The starting design is a 126-residue nanobody set against a largely helical face of a site-specific integrase from Alphaproteobacteria, possibly a single domain of it. All structures and outcomes here are a model's plausible guesses, and none has been measured.

Target: MTEEKTTPLRERMIEDMRIRGIGDKAQKGHIRAIKDFAAFLGRSPDTATPEELRAYQLHMTNAGVTPSSFNARIIALRFFFGS

Starting binder: QVQLQESGGGLVQAGGSLRLSCAASGNTAIIFTMGWYRQAPGKERELVASISAVGTIDYADSVKGRFTISRDNAKNTVYLQMNSLKPEDTAVYYCAALGIGPYDDDDPDGPPERYWGQGTQVTVSS

Folding the sequences together gives this model.
Amino acid sequence: MTEEKTTPLRERMIEDMRIRGIGDKAQKGHIRAIKDFAAFLGRSPDTATPEELRAYQLHMTNAGVTPSSFNARIIALRFFFGS
Amino acid sequence: QVQLQESGGGLVQAGGSLRLSCAASGNTAIIFTMGWYRQAPGKERELVASISAVGTIDYADSVKGRFTISRDNAKNTVYLQMNSLKPEDTAVYYCAALGIGPYDDDDPDGPPERYWGQGTQVTVSS
Repeated sequence: MTEEKTTPLRERMIEDMRIRGIGDKAQKGHIRAIKDFAAFLGRSPDTATPEELRAYQLHMTNAGVTPSSFNARIIALRFFFGS
Repeated sequence: QVQLQESGGGLVQAGGSLRLSCAASGNTAIIFTMGWYRQAPGKERELVASISAVGTIDYADSVKGRFTISRDNAKNTVYLQMNSLKPEDTAVYYCAALGIGPYDDDDPDGPPERYWGQGTQVTVSS
């Protein structure tokens, strides 16, 4: 019996957002931010090291992400990793 | 905008080797991951190998031990060294990149952009 790690993590994140009353647009943004970070890593986001998270922040800056987009993505990452 | 240019495909005997190259140009700072997909006639396009921005590598089971992906970040180029080639490796090989999508103040987290090269034919004769 095998299950992929990212499926339970994503569903838990969606459930937590519903519990907190986060609207559909914000949920979509959070999901996209986590998917982008996972693509940057090439691994499940729960395997990230602090240095990889720092490297991702630098990558976003170098890619020309606006301050508002940067902050939104950081909020999503804090939501995913927080608690 | 990111453009991908593949090279290195061709005809080779079974057991032979080829090295594919893919150079990215344009706004390459947005790229997270680069890799190779392939599509044989009548088959779905499948992942062959990928390498993330942090160097995480993934291979399809069918090519492990025979193919090696590498990346030269200074040149924005990814390579696929294909050894011990088999007739079943015959396909069009596509370079792919995944990056940050367009920014929009109304939708600041737009979907990731996937970019494709034109494809290069690899034919392995028995």

Numbering is sequential along each chain rather than by an antibody scheme. In CDR1, Phe32 lies against target Asp36, Ala39, Phe40, Tyr56 and His59. In CDR2, Ser52, Ala53, Val54 and Thr56 grip the target from Phe40 to Arg43 through packing and hydrogen bonds. In CDR3, Ile100 meets target Val65, and the Gly110 backbone hydrogen-bonds to target Arg32. Each round applies swaps to the best binder so far, called the template.

I can only afford variants that improve binding. Does Thr33→Ile qualify? It doesn't; predicted binding is flat, and the template stays. The CDR1 threonine hydrogen-bonds to the backbone of target Ala39, whereas isoleucine, lacking a hydroxyl, rests against that residue. The trade appears roughly even.

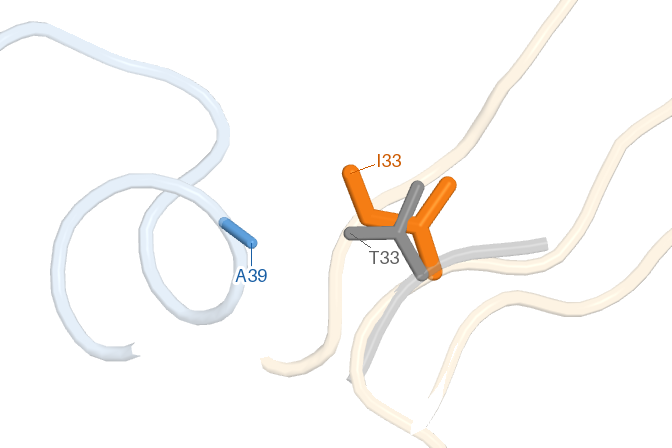
Thr33→Ile beside target Ala39, with the old side chain gray, the new one orange and target residues blue. These views use one predicted model apiece and draw its polar contacts as dashes; only those that persist from model to model count as bonds in the text.

Before I order Asp58→Asn with Asp107→Tyr, does the pair hurt binding? No, it is predicted to help, and it becomes the template. Neither aspartate had a steady contact. Asn58 in CDR2 grazes target Gly42 and Tyr107 in CDR3 finds no partner, but binder Ile100 and Gly101 now engage target Arg73. Shedding two negative charges may let the loops settle differently, though neither swap can be credited alone.

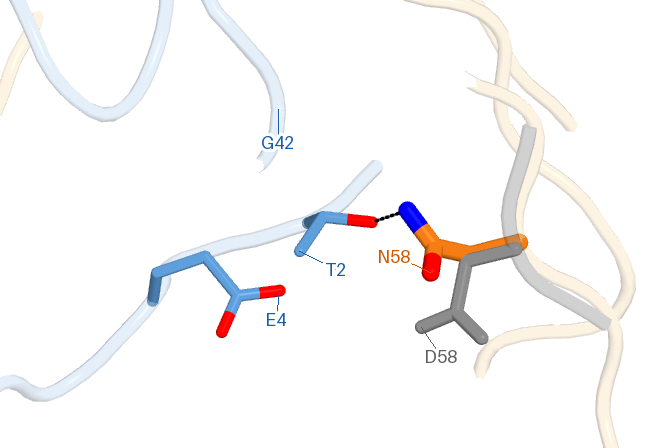
Asp58→Asn with target Thr2, Glu4 and Gly42.

Do Phe32→Leu and Gly99→Ala together damage binding? They don't; modelled binding improves, and both are kept. The smaller leucine retains target Asp36, Ala39 and Phe40 while giving up Tyr56 and His59, and Ala99 in CDR3 brushes target Arg32. Binder Val54 gains a backbone hydrogen bond with target Phe40, although binder Thr33 loses its bond and Ile100 leaves target Arg73. Leucine may fit more easily, or alanine may steady its loop.

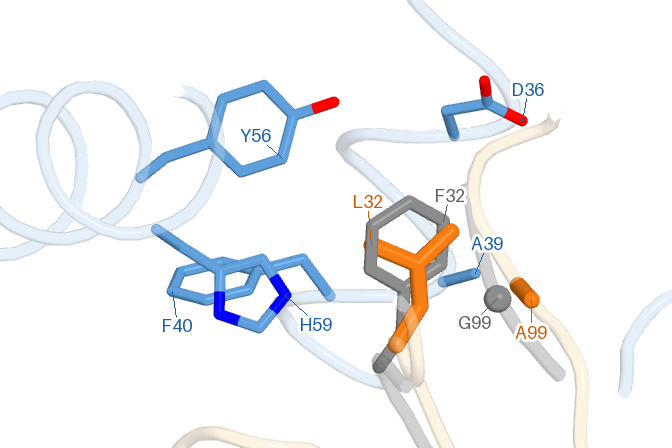
Phe32→Leu and Gly99→Ala with target Asp36, Ala39, Phe40, Tyr56 and His59.

What is the verdict on Ala53→Glu with Leu98→Phe? Neutral; computed binding is about level, so neither is kept. Glu53 preserves the backbone bond and packing with target Phe40 and also reaches His59. In CDR3, Phe98 loses leucine's contact with target Met1. New packing elsewhere, against target Ala39 and Arg73, brings no net benefit.

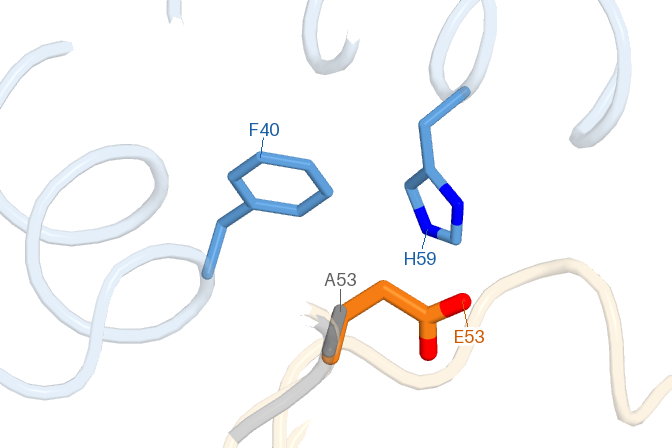
Ala53→Glu with target Phe40 and His59.

If only gains are worth paying for, does Asp105→Gln with Arg114→Phe qualify? It doesn't; predicted binding drops sharply. In the template's CDR3, Asp105 only skims target Ser69, while Arg114 forms a salt bridge with target Glu3. Losing that charge pair could matter, but the variant cannot be placed reliably, so the cause is uncertain.

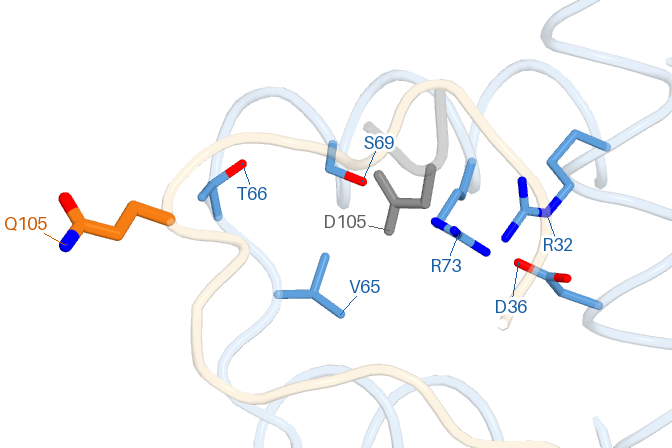
Asp105→Gln, laid onto the earlier design's pose, with target Arg32, Ser69 and Arg73 among the residues drawn.

Before Asn58→Phe and Leu98→Phe go on the order sheet, do they hurt? Yes, modelled binding suffers. Phenylalanine cannot make Asn58's hydrogen bond to the backbone of target Gly42, and it finds no replacement contact. Phe98 here touches target Met1 and Ala39. Since Phe98 was tolerated in an earlier pair, position 58 is the likelier cause.

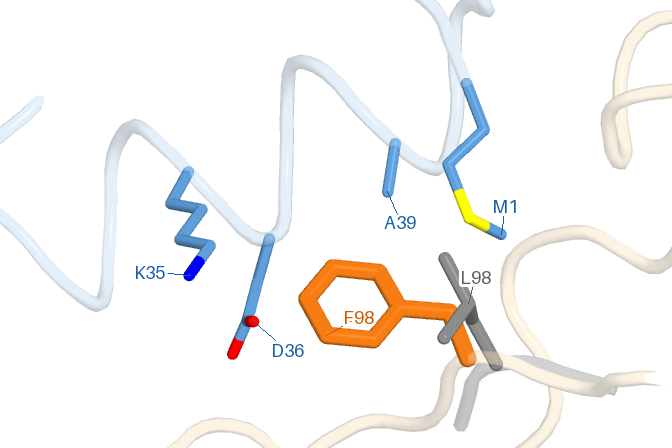
Leu98→Phe with target Met1, Lys35, Asp36 and Ala39.

Is Ser50→Gly damaging? It isn't; predicted binding is stable, and the template is unchanged. Removing this CDR2 side chain ends its contact with target Met1, and binder Ala29 loses a backbone hydrogen bond to target His59. Neither contact seems essential.

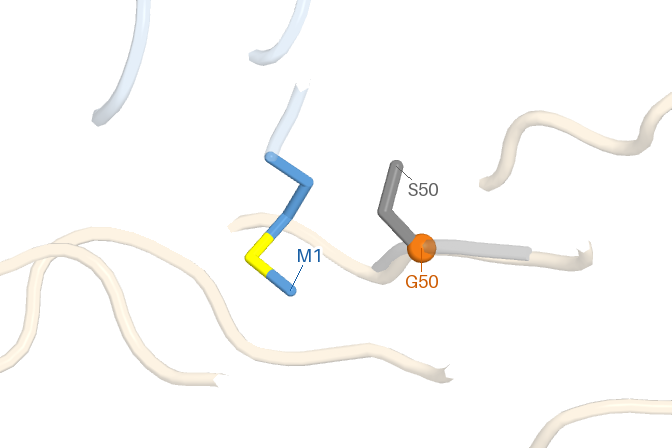
Ser50→Gly beside target Met1.

How would you judge Ala53→Leu with Leu98→Phe? Unfavourably; computed binding goes down. Leu53 leans on target Phe40 and His59, but binder positions 53 and 54 both lose their backbone bonds with Phe40. Phe98 trades target Met1 for Ala39, and new CDR3 contacts, including a salt bridge to target Lys25, fail to compensate. The neutral Glu53 variant differs only at position 53 and kept those bonds, suggesting that backbone pairing matters more than added hydrophobic surface.

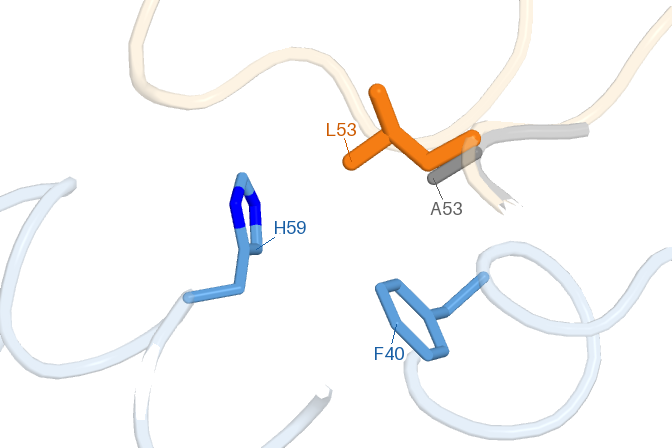
Ala53→Leu with target Phe40 and His59.

My budget covers improvements only. Does Ile30→Tyr with Leu32→Arg make the cut? No; expected binding falls steeply, and no dependable pose emerges. In CDR1, Ile30 lay against target Ala63, and Leu32 against target Asp36, Ala39 and Phe40. Burying arginine's charge in that partly nonpolar patch may be costly despite the aspartate, though the bulky tyrosine could also contribute.

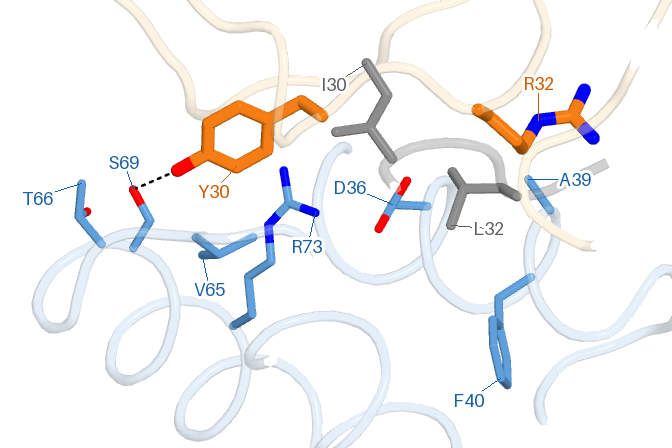
Leu32→Arg and Ile30→Tyr with target residues including Asp36, Ala39, Phe40 and Val65.

Would ordering Ser52→Asp with Gly101→Phe cost me binding? Yes, a great deal by prediction, and the variant has no trustworthy placement. Ser52 hydrogen-bonds to the backbone of target Phe40 and Leu41, and aspartate cannot replace it as a donor. Gly101 in CDR3 lightly meets target Arg32 and may leave no room for a ring. Either swap could be responsible.

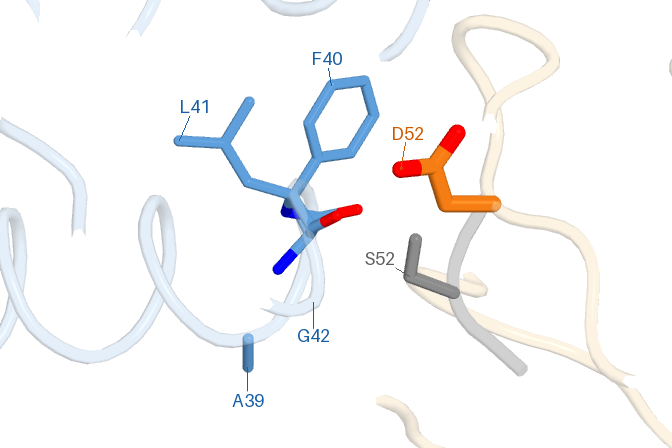
Ser52→Asp with target Ala39, Phe40, Leu41 and Gly42.

Does Ile31→Val with Pro108→Ser do any damage? It doesn't; modelled binding holds steady, and the template stays. Binder position 31 bonds to target His59 through its backbone, which valine does equally well. Ser108, like the proline, only grazes target Arg32, adding a faint contact with target Lys28.

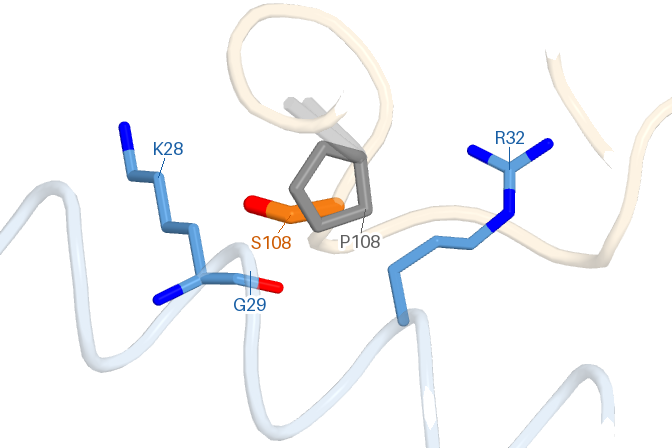
Pro108→Ser with target Lys28, Gly29 and Arg32.

What verdict do Leu32→His and Ala99→Gly earn? Neutral; predicted binding is flat, and neither is adopted. His32 keeps target Ala39 and Phe40 and exchanges Asp36 for His59, while Gly99 loses a light touch on target Arg32. Hydrogen bonds from binder Ala29, Ile31 and Ser52 are lost, apparently offset by a new one from Ile30 and extra packing by Val54 and Ile100. A mostly uncharged ring seems acceptable here.

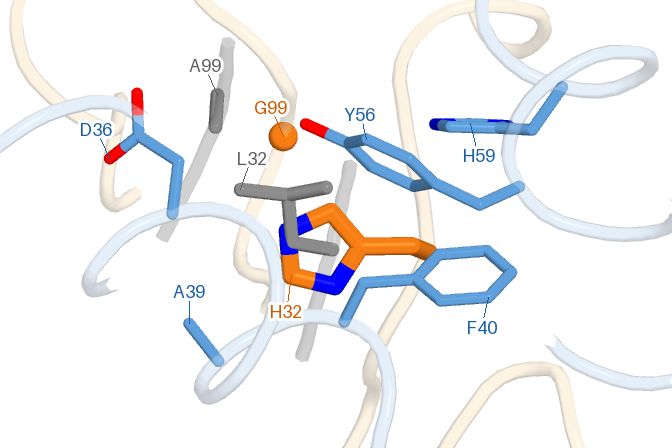
Leu32→His and Ala99→Gly with target Asp36, Ala39, Phe40, Tyr56 and His59.

With money only for stronger binders, should I pay for Pro111→Gly? It qualifies; computed binding goes up, and the swap joins the template. Proline had no steady contact, whereas glycine sits lightly against target Arg32, Lys35 and Asp36. Binder Pro112 now meets target Lys35, and binder Tyr103 meets target Arg73, although Val54 in CDR2 loses its backbone bond. Glycine's flexibility probably lets CDR3 lie closer along the helix.

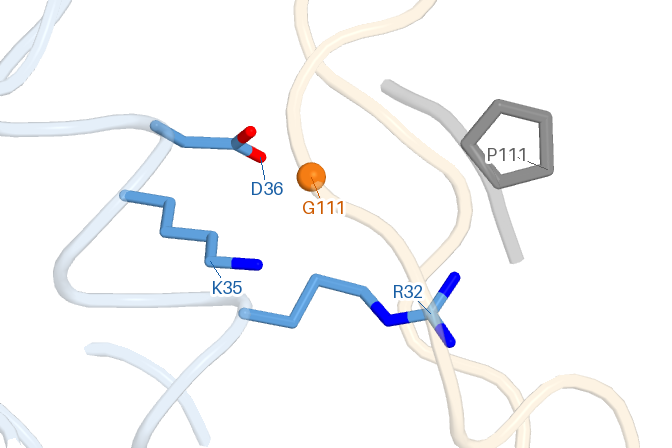
Pro111→Gly, with the old binder laid onto the new pose, beside target Arg32, Lys35 and Asp36.

Before I send off Tyr103→Lys with Arg114→Ile, does it hurt? Yes, predicted binding suffers badly, leaving no reliable pose. Tyr103 nestles against target Gly29, Ala72 and Arg73, while Arg114 has no steady partner in this template. Replacing the ring with a positive charge beside Arg73 is a plausible cause, but an indirect role for Arg114 remains possible.

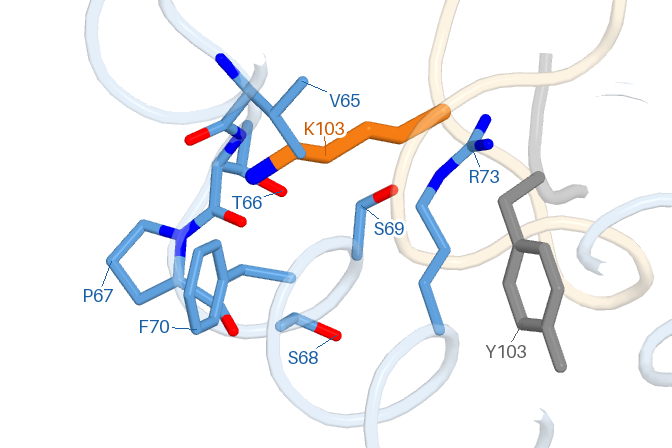
Tyr103→Lys, laid onto the earlier design's pose, with target Val65 through Phe70 and Arg73.

Is binding damaged by Leu32→Lys with Tyr107→Phe? It is, severely in the model, which cannot place the variant with confidence. Tyr107 merely brushes target Arg32, whereas Leu32 covers target Asp36, Ala39 and Phe40. Together with the Leu32→Arg round, this suggests that a long, positively charged side chain suits the patch poorly, although neither was tested alone.

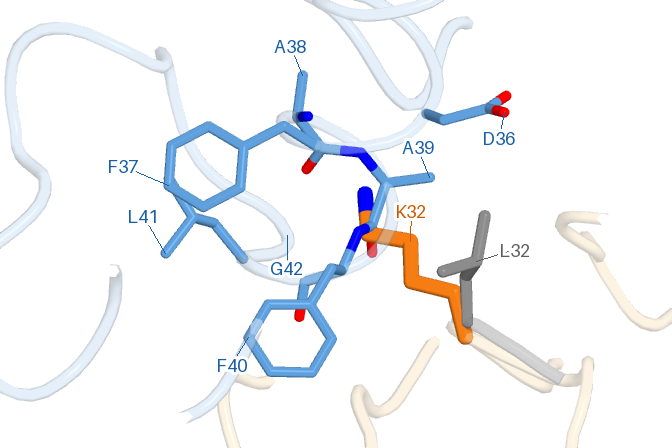
Leu32→Lys, laid onto the earlier design's pose, with target Asp36 through Gly42.

What is your verdict on Val54→Tyr with Tyr103→Glu? Unfavourable; expected binding goes far down. Tyr54 keeps target Phe40 and Leu41, adds a backbone bond with Phe40 and reaches Glu52 and Ala55, but Glu103 loses all the tyrosine's contacts. The pose shifts, breaking hydrogen bonds from binder Ala29, Ala53 and Thr56. Variants with either charge at position 103 fare poorly, which points to the missing ring, though bulk at position 54 could also drive the shift.

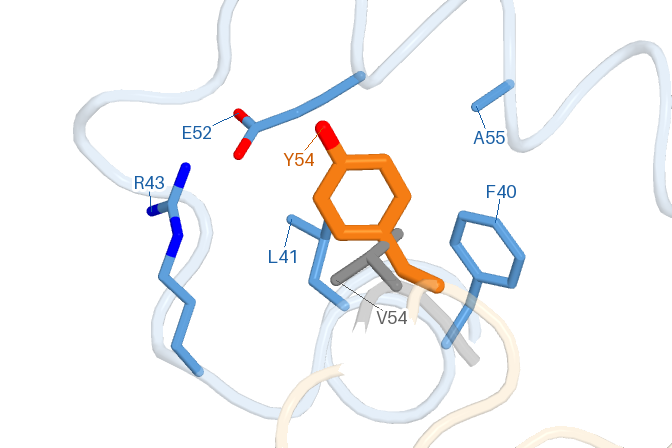
Val54→Tyr with target Phe40, Leu41, Arg43, Glu52 and Ala55.

The best design overall carries Phe32→Leu, Asp58→Asn, Gly99→Ala, Asp107→Tyr and Pro111→Gly. It is predicted to bind far better than the start, with moderate confidence in its interface.

Final binder: QVQLQESGGGLVQAGGSLRLSCAASGNTAIILTMGWYRQAPGKERELVASISAVGTINYADSVKGRFTISRDNAKNTVYLQMNSLKPEDTAVYYCAALAIGPYDDDYPDGGPERYWGQGTQVTVSS

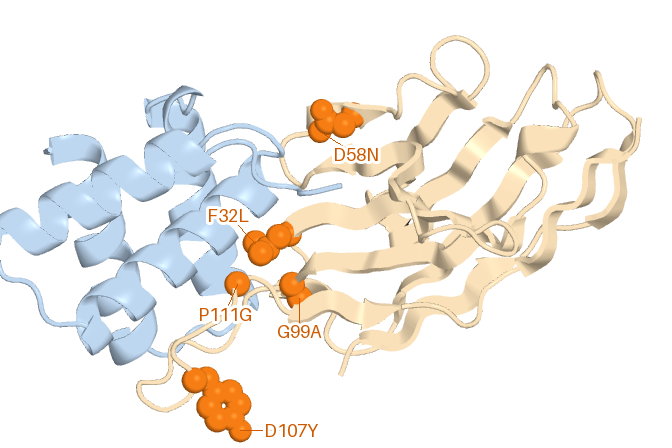
The final complex, with the target pale blue, the binder pale orange and side chains that differ from the start as orange spheres.

The predictions favour a binder whose CDR2 hydrogen-bonds along the backbone of target Phe40 to Gly42. That calls for small polar donors at Ser52, Thr56 and Asn58, a residue at 53 that preserves backbone pairing, and compact packing at Val54. Binder position 32 does well with an uncharged side chain such as leucine against target Ala39 and Phe40. In CDR3, the predictions favour an aromatic Tyr103 against target Gly29, Ala72 and Arg73, and a flexible Gly111 beside the helix bearing target Lys35.

They disfavour positive charge at binder position 32, either charge at 103, leucine at 53 and phenylalanine at 58. They also counsel caution over aspartate at 52, bulk at 101 and replacing Arg114. All of these warnings rest on paired swaps, so they are less certain than the predicted gain from Gly111, which was tested alone.